Mutations in an antibody Fv against antibiotic biosynthesis monooxygenase

The target is antibiotic biosynthesis monooxygenase from Planctomycetota: MIHVLAQIIVKPGQKEKVLEEFLKIVDQVRAEPGCLEYGAAVEIPSGIPVQPPVRENVIHVIEKWESLEALQQHLQAAPLQTFLQQAGPSIEQIVASVLQPVGPSVY

The starting Fv, with heavy (HC) and light (LC) chains each numbered sequentially: VH: EVQLVQSGAEVKKPGASVKVSCKASGYTFTKYLMHWVRQAPGQGLEWIGGIAPNDGTTIYRRKFQGRVTMTADTSTSTVYMELSSLRSEDTAVYYCARLDLFSSAYWGQGTLVTVSS VL: DVQVTQSPSSLSASVGDRVTITCRSSQSIKEYFGMTPFSWYLHKPGKAPQLLIYEASKRASGVPDRFSGSGSGTDFTLTISSLQPEDFATYYCMQSQGPPITFGQGTKVEIK

The two are predicted to dock like this:
């Protein structure tokens, strides 16, 4: 099992457009072989002292894949490519951490 | 083995339309975008647009918007590109291509479209 | 739209020469997932374009190690360390970060 924590850094004023394009492909990605979790989240103010200031220009993508091979197939698949083509002009950068879970899994 | 096989050469008059086909084999057709690229005589490569065969979503280069239509037939693993209102500057070799963002590329053999009066 | 400008537009070289071709993009090429959507192609008349380099620096399958790519941001380079007879062709860079996909105008490498 592989976890992915991705951040889509959007251009000023473009977060809603990028979210709109992302949500169009979410169901297709969740149907891809080996996709266990795939969804977007935004930062909210929580009052928790260790939370840095909320960033308005960041969309988080929280993902779980059965294997590195499944993730690699996803990166080349039409749903993600369509998203990158439609939303790309509104995006500054996408960064990701690809993570191996450590210890016993709940799955 | 991935193969992209295109329809044969076309000769058209200005104002007509042309429809070029591209049959894919050797991979899961619906998993990858298909792009169309052309090269006019003495010119470089020019991207026309692309199609997602899984749901039919298209993106066209702005200069072709309104003149180009791309479709996919999943039952035959075939992509079509139709270009209307042809002009002499549309004379080119037209390629279908699977241009994977982070890995491989596969090109059809090219289709010469000649537009002359 | 991102424009990509190649230099030089043509060059003459001999077998065994080191050849360097550069591309400059009008905007920094975005990294998606740490990967740079920038490629180099070889194109001969009557043939389909052939992918040489993807992700700015990775050789495509079957491409000889005399071909190397480098660069990030706005500046990208293709190097042929020792030119071979089959390498006389036109070379194109391509950015694919988002629509439109754009190619450099080409660099024609001719026999001297």
């Amino acid at each position: 099992m592989i976890h992915v924590l991705a951040q889509i850094i959007v251009k000023p004023g473009q977060k809603e457009k990028v979210l709109e394009e992302f949500l169009k492909i979410v169901d297709q990605v969740r149907a891809e072989p080996g996709c266990l979790e795939y969804g977007a989240a935004v930062e909210i103010p929580s009052g928790i002292p260790v939370q840095p200031p909320v960033r308005e220009n960041v969309i988080h993508v929280i993902e779980k894949w059965e294997s590195l091979e499944a993730l690699q197939q996803h990166l080349q698949a039409a749903p993600l490519q369509t998203f990158l083509q439609q939303a790309g002009p509104s995006i500054e950068q996408i960064v990701a951490s690809v993570l191996q879970p450590v210890g016993p899994s709940v799955y | 083995e991935v193969q992209l096989v295109q329809s044969g050469a076309e000769v058209k008059k200005p104002g007509a339309s042309v429809k070029v086909s591209c049959k894919a084999s050797g991979y899961t057709f619906t998993k990858y975008l298909m792009h169309w690229v052309r090269q006019a005589p003495g010119q470089g490569l020019e991207w026309i647009g692309g199609i997602a065969p899984n749901d039919g979503t298209t993106i066209y280069r702005r200069k072709f918007q309104g003149r180009v239509t791309m479709t996919a037939d999943t039952s035959t693993s075939t992509v079509y590109m139709e270009l209307s209102s042809l002009r002499s500057e549309d004379t080119a070799v037209y390629y279908c291509a699977r241009l994977d963002l982070f890995s491989s590329a596969y090109w059809g053999q090219g289709t010469l479209v000649t537009v002359s009066s | 739209d991102v424009q990509v400008t190649q230099s030089p537009s043509s060059l003459s070289a001999s077998v065994g020469d080191r050849v360097t071709i550069t591309c400059r993009s009008s905007q920094s090429i975005k990294e998606y997932f740490g990967m740079t959507p920038f490629s180099w192609y070889l194109h001969k008349p009557g043939k389909a374009p052939q992918l040489l380099i993807y992700e700015a620096s990775k050789r495509a399958s079957g491409v000889p190690d005399r071909f190397s790519g480098s660069g990030s941001g706005t500046d990208f380079t293709l190097t042929i360390s020792s030119l071979q007879p089959e390498d006389f062709a036109t070379y194109y860079c391509m950015q694919s970060q988002g629509p439109p996909i754009t190619f450099g105008q080409g660099t024609k490498v001719e026999i001297k």

Every structure and binding effect described here is computed rather than measured.

With the starting design as the reference, the first mutant combines HC Leu33Ile, LC Tyr32Ile and LC Met35Leu. HC Leu33 rests on target Ala78 and Gln81, LC Tyr32 on Leu84 and Ile94, and LC Met35 grazes Leu75. Here the mutations sharply lower predicted binding. No reliable pose emerges to show why.

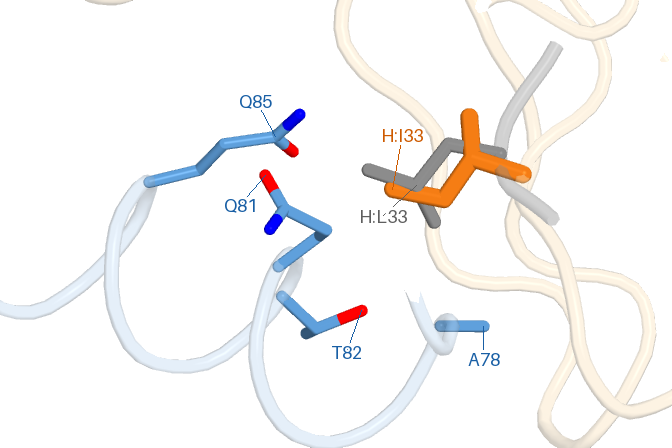
HC Leu33Ile near target Ala78 and Gln81, with the old side chain gray, the new one orange and target residues blue. Here and below, any dashes link polar atoms that lie close in one sampled model; the description keeps to bonds found in a majority of the models.

HC Phe102Thr replaces a CDR-H3 ring lying against Leu75 in a target helix. Predicted binding with threonine worsens greatly. The pose is uncertain, but a small polar side chain probably covers that leucine poorly.

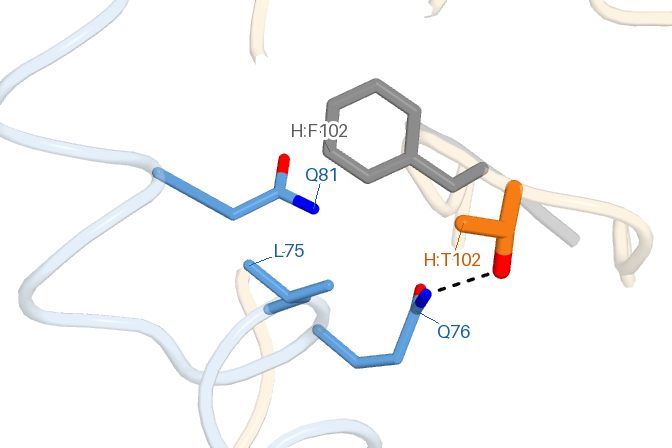
HC Phe102Thr near target Leu75, Gln76 and Gln81.

Next come HC Leu101Ile, LC Glu31Tyr and LC Phe33Tyr. The leucine contacts target Gln81, both LC residues hydrogen-bond backbone to backbone with target Ile94, and the phenylalanine ring meets Leu75, Leu80 and Ile94. After these mutations, the Fv is predicted to bind more loosely, with no dependable geometry to explain it.

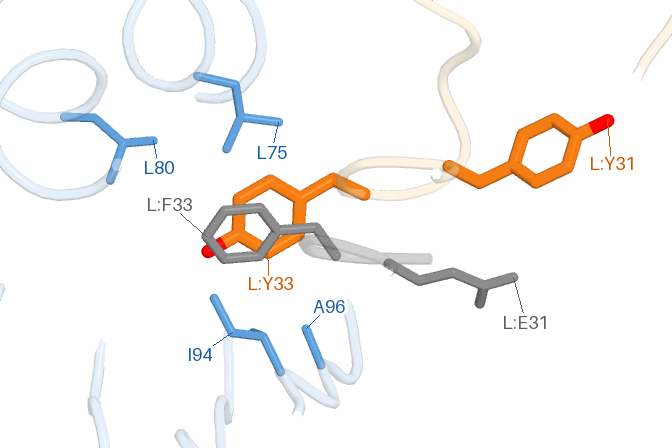
LC Phe33Tyr and LC Glu31Tyr near target Leu75, Leu80, Ile94 and Ala96.

HC Leu101Glu, LC Tyr32Val and LC Phe33Tyr change the contact with target Gln81 and both rings around target Ile94. Versus the reference, this mutant is expected to bind far worse. Its placement is unresolved, though lost hydrophobic surface could contribute.

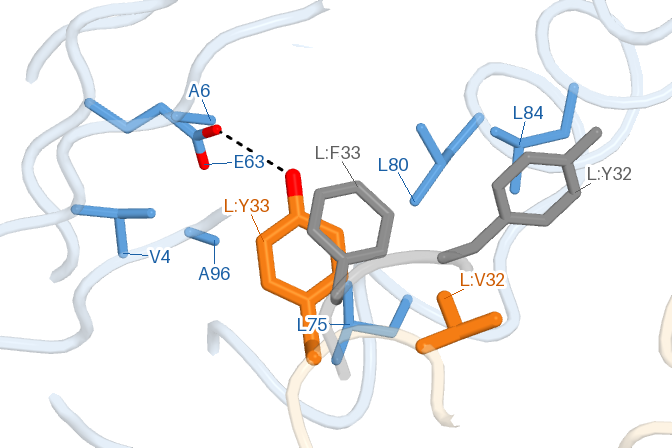
LC Phe33Tyr and LC Tyr32Val near target Leu75, Leu80 and Leu84.

HC Leu33Asn, HC Ser103Gly and LC Phe33Ser alter, respectively, the packing against target Ala78 and Gln81, a hydrogen bond to Gln76, and the ring beside Leu75, Leu80 and Ile94. The computed verdict is much weaker binding. No pose is trustworthy, but trading two hydrophobic side chains for polar ones is a plausible cost.

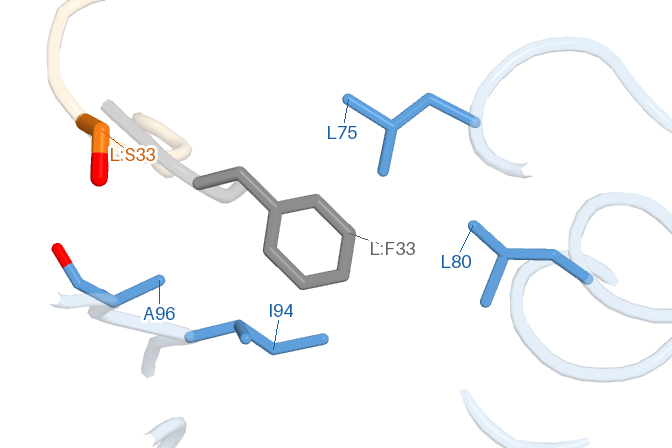
LC Phe33Ser, laid onto the reference pose, near target Leu75, Leu80 and Ile94.

LC Glu31Asn, LC Met35Leu and LC Ile101Thr come together. The glutamate pairs its backbone with target Ile94, the methionine skims Leu75, and the isoleucine has no consistent target partner. What they do is lower predicted affinity, for reasons the uncertain structure leaves open.

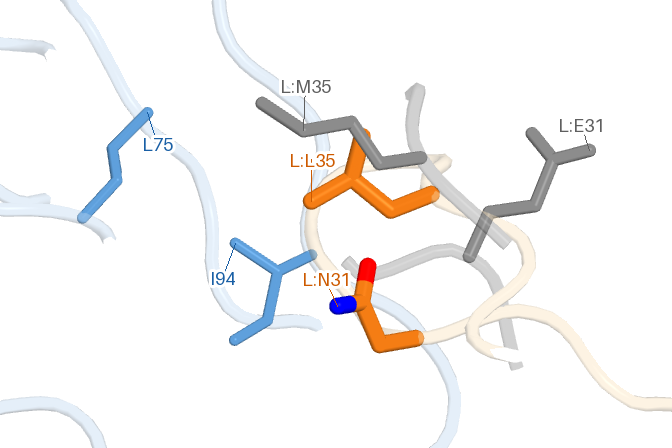
LC Glu31Asn and LC Met35Leu, laid onto the reference pose, near target Leu75 and Ile94.

HC Thr57Ile, HC Phe102Met and LC Tyr32Phe replace a threonine against target Thr82, a phenylalanine against Leu75, and a tyrosine against Leu84 and Ile94. Here predicted binding falls steeply. The complex is poorly defined, and no single mutation can take the blame.

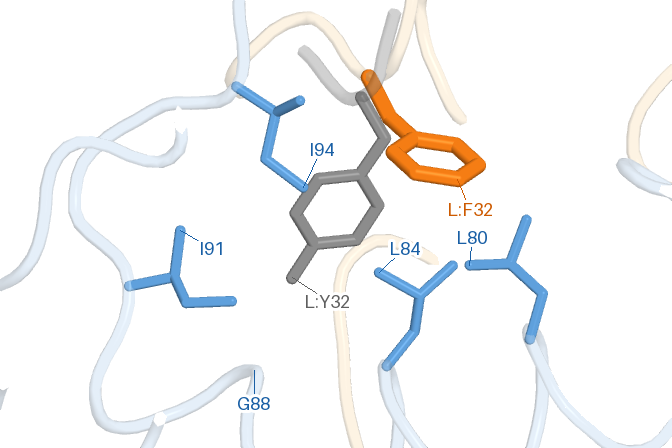
LC Tyr32Phe near target Leu84, Gly88, Ile91 and Ile94.

HC Leu101Tyr and LC Tyr32Gln, at the contacts with target Gln81, Leu84 and Ile94, accompany LC Pro99Thr, whose CDR-L3 proline leans on target Gln85 and Pro89. Modelled binding with this set worsens greatly. There is no reliable pose, although every mutant replacing LC Tyr32 has fared badly, suggesting that it matters.

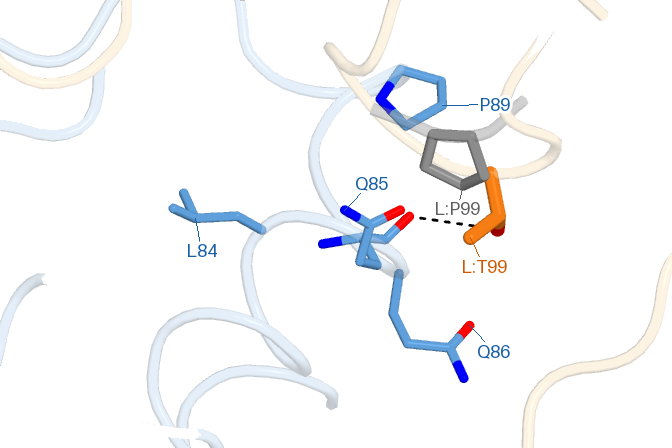
LC Pro99Thr near target Gln85 and Pro89.

HC Asn54Asp and HC Ile59Phe in CDR-H2 join LC Phe33Tyr in CDR-L1. The asparagine hydrogen-bonds to target Gln28, the isoleucine lies along Gln85 and Gln86, and the LC ring sits among Leu75, Leu80 and Ile94. After these mutations, the Fv is predicted to bind tighter, and all three enter the reference. HC Phe59 additionally reaches target Thr82 and LC Tyr33 reaches Ala96, while CDR-H3 gains packing and a backbone hydrogen bond at Gln76. Broader packing may outweigh the hydrogen bonds to Gln28 lost from HC positions 54 and 55.

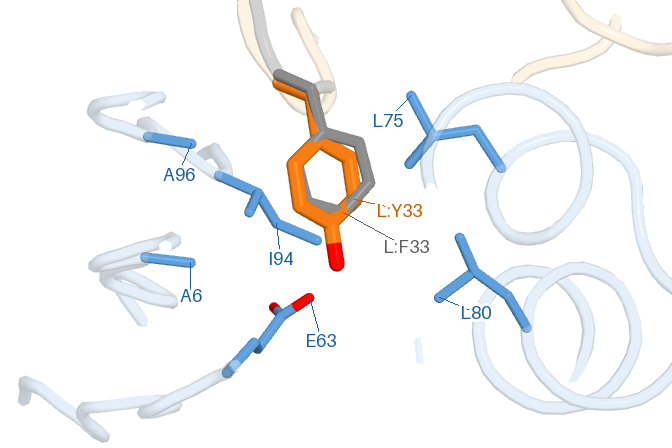
LC Phe33Tyr near target Leu75, Leu80, Ile94 and Ala96.

HC Phe59Ile alone reverts the ring spanning target Thr82, Gln85 and Gln86. Versus the new reference, it is predicted to bind worse. Isoleucine keeps both glutamines but misses Thr82, and the new CDR-H3 contacts with Gln76 disappear. Phenylalanine therefore contributes in its own right, probably by covering more of the helix.

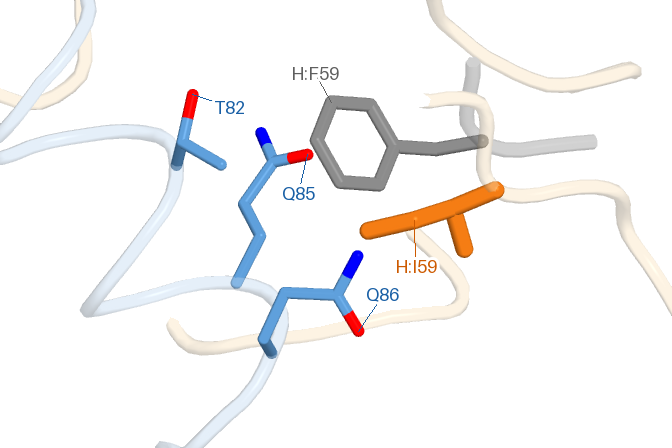
HC Phe59Ile near target Thr82, Gln85 and Gln86.

HC Thr57His, HC Asp100Thr and LC Met35Ala change the packing against target Thr82 and glancing contacts with Gln76 and Leu75. The computed verdict is roughly steady binding, so the reference stays. HC His57 hydrogen-bonds to target Gln86, and HC Thr100 and HC Ser103 to Gln76, but HC Leu101 loses its backbone bond to Gln76 and LC Ala35 makes no lasting contact. Gains and losses may cancel.

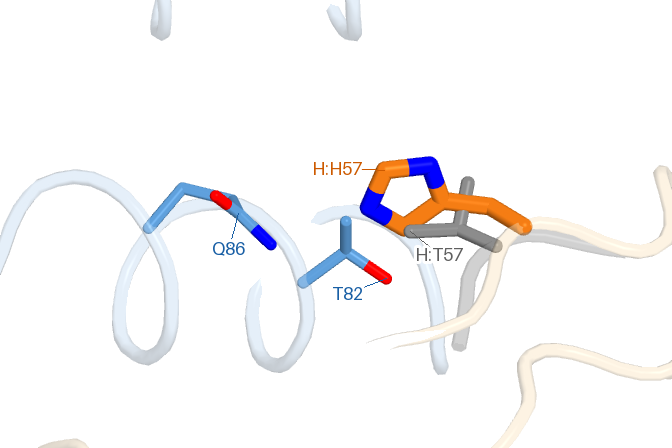
HC Thr57His near target Thr82 and Gln86.

HC Thr30Gln and HC Asp100Gly replace residues that brush target Ala78 and Gln76, while LC Glu31Tyr changes one backbone-paired with Ile94. Their effect is to lower predicted affinity. The Ile94 pairing survives, but HC Gly100 has no stable contact, and HC Leu101 lets go of target Gln76 and Gln81. Glycine may loosen CDR-H3, though it is not tested alone.

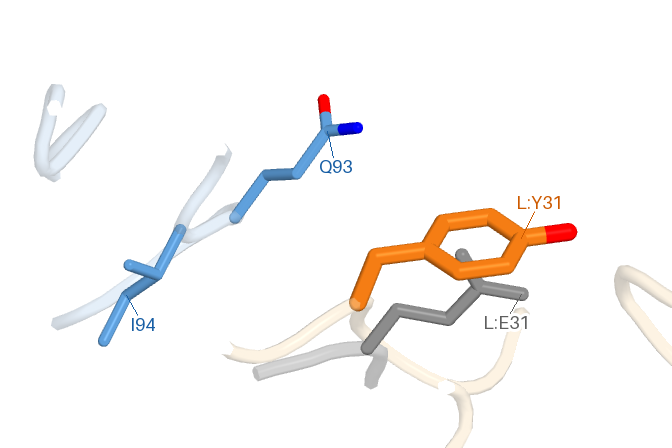
LC Glu31Tyr near target Gln93 and Ile94.

LC Lys30Met removes a positive charge that sits near target Lys11, from a residue hydrogen-bonded to the backbone of target Gly88 and Ile91. Here the mutation lowers predicted binding. Methionine settles against Ile91 and Gln93, while LC Tyr33 gains a hydrogen bond to target Glu63 but loses both packing and backbone pairing with Ile94. Lysine's polar contacts seem to position CDR-L1, which may be worth the nearby repulsion.

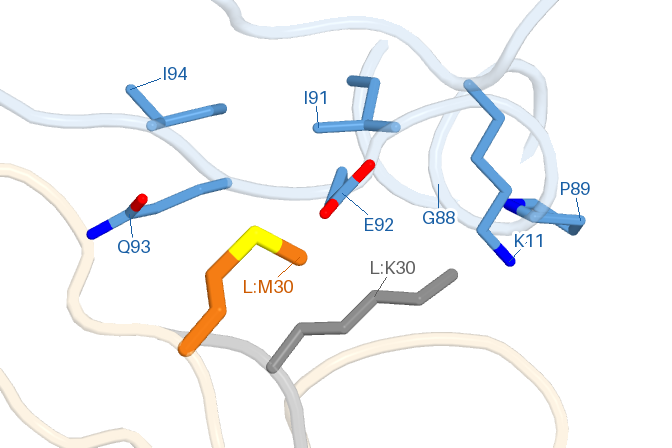
LC Lys30Met near target Lys11, Gly88, Ile91 and Gln93.

HC Tyr32Phe, HC Ala52Gly and HC Phe59Arg affect a ring against target Gln76, a faint contact with Thr82, and the ring across Thr82, Gln85 and Gln86. Predicted binding with them worsens greatly. No clear pose results, but losing the useful HC Phe59 ring is a reasonable suspect.

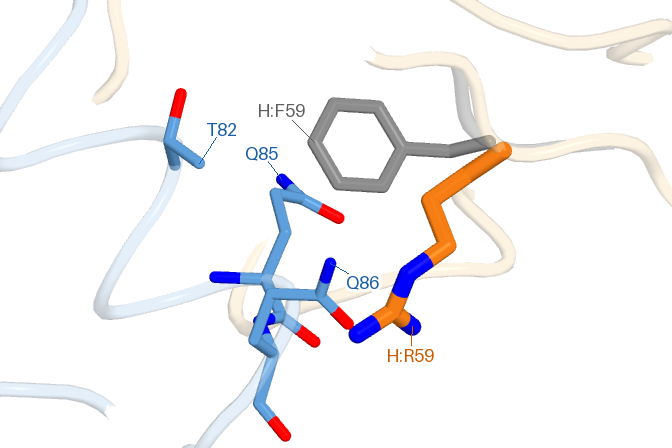
HC Phe59Arg, laid onto the reference pose, near target Thr82, Gln85 and Gln86.

HC Asp54Asn returns to the starting residue where aspartate lightly touches target Gln28, Ala78 and Pro79. After this mutation, the Fv is expected to bind tighter, and it becomes the reference. The hydrogen bond to Gln28 returns. A neutral amide can both donate and accept, and probably costs less to desolvate than a carboxylate. The aspartate was apparently a liability carried along by its companions.

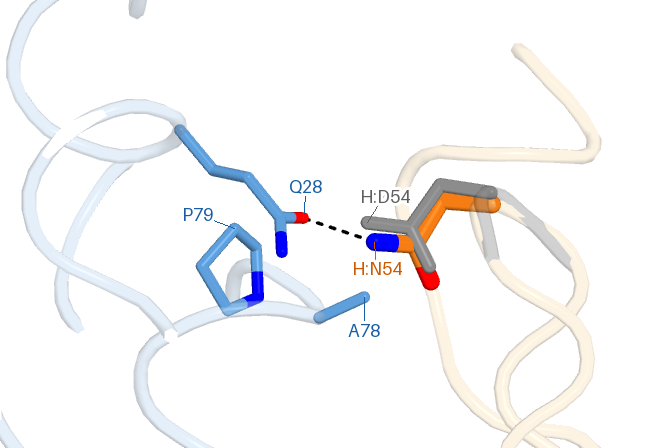
HC Asp54Asn near target Gln28, Ala78 and Pro79.

LC Pro99Ala replaces the proline now resting on target Gln85. Versus the reference, it is predicted to bind better, and is carried forward. Alanine keeps the packing and hydrogen-bonds through its backbone to Gln85, including that residue's main chain, although LC Lys30 loses its bond to target Ile91. Proline lacks a backbone NH, so supplying one probably helps. The earlier threonine had one too, but was bulkier and came with other mutations.

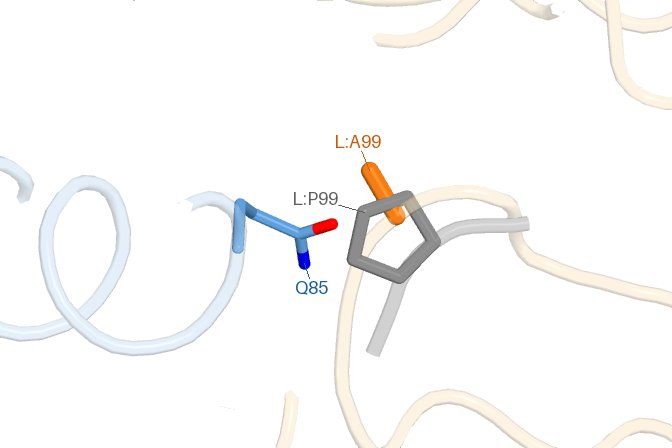
LC Pro99Ala beside target Gln85.

HC Phe102Met, this time alone, exchanges the ring contacting target Leu75 and Leu84. The computed verdict is about the same binding, and phenylalanine stays. Methionine only grazes Leu75, so the contacts do not explain the tolerance. Given the threonine result, a sizeable hydrophobic side chain may matter more than aromaticity.

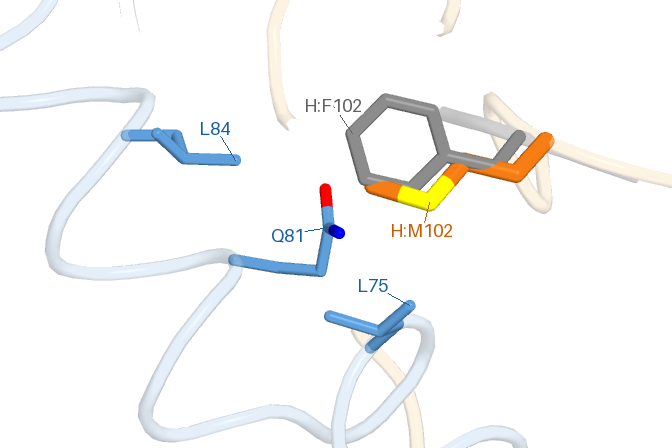
HC Phe102Met near target Leu75, Gln81 and Leu84.

LC Tyr33Val replaces the ring touching target Leu75, Leu80, Ile94 and Ala96. What this does is lower predicted affinity. Valine retains packing and backbone pairing with Ile94 but loses the others, probably because it is too short to bridge strand and helix. New contacts from HC Leu33 to target Gln85 and LC Tyr32 to target Gly88 evidently do not compensate.

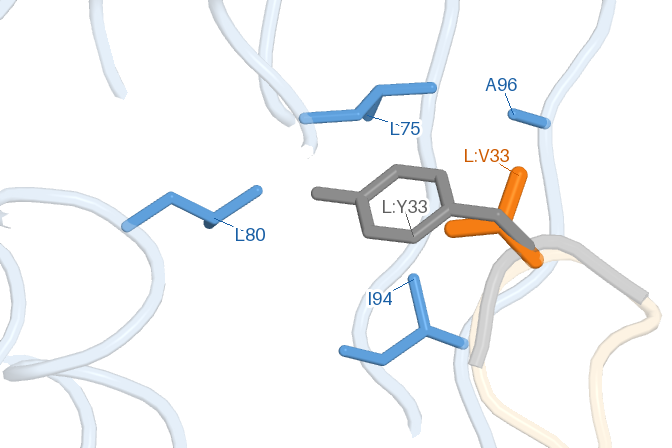
LC Tyr33Val near target Leu75, Leu80, Ile94 and Ala96.

The best design overall carries HC Ile59Phe, LC Phe33Tyr and LC Pro99Ala, has a confidently modelled interface, and is predicted to bind far better than the start: VH: EVQLVQSGAEVKKPGASVKVSCKASGYTFTKYLMHWVRQAPGQGLEWIGGIAPNDGTTFYRRKFQGRVTMTADTSTSTVYMELSSLRSEDTAVYYCARLDLFSSAYWGQGTLVTVSS VL: DVQVTQSPSSLSASVGDRVTITCRSSQSIKEYYGMTPFSWYLHKPGKAPQLLIYEASKRASGVPDRFSGSGSGTDFTLTISSLQPEDFATYYCMQSQGAPITFGQGTKVEIK

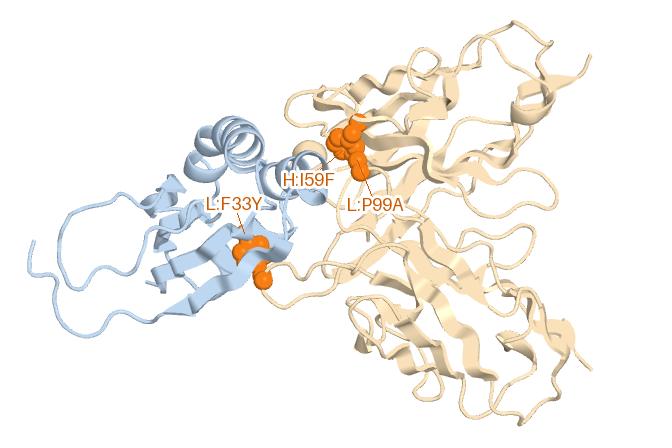
The whole final complex, with the target pale blue, the binder pale orange and side chains that differ from the start as orange spheres.

Against this target, the predictions favor a CDR-L1 that pairs its backbone with the target strand at Ile94 and lays aromatic rings on the adjoining hydrophobic surface. LC position 33 prefers a large ring to valine, although tyrosine is never compared with phenylalanine in isolation. LC Tyr32 looks worth keeping, on the evidence of combined mutations only. LC position 30 prefers lysine, which forms a salt bridge with target Glu92 in the final model.

Along the target's helices, the predictions favor phenylalanine at HC 59 against Gln85, neutral asparagine at HC 54 facing Gln28, and a large hydrophobic residue at HC 102 by Leu75. At LC 99 they favor alanine, with its backbone free to bond to target Gln85. The leucines at HC 33 and HC 101 around target Gln81 are sensible to retain, though neither is varied alone. The models argue against threonine at HC 102, aspartate at HC 54, proline at LC 99, methionine at LC 30, and shrinking the rings at HC 59 or LC 33.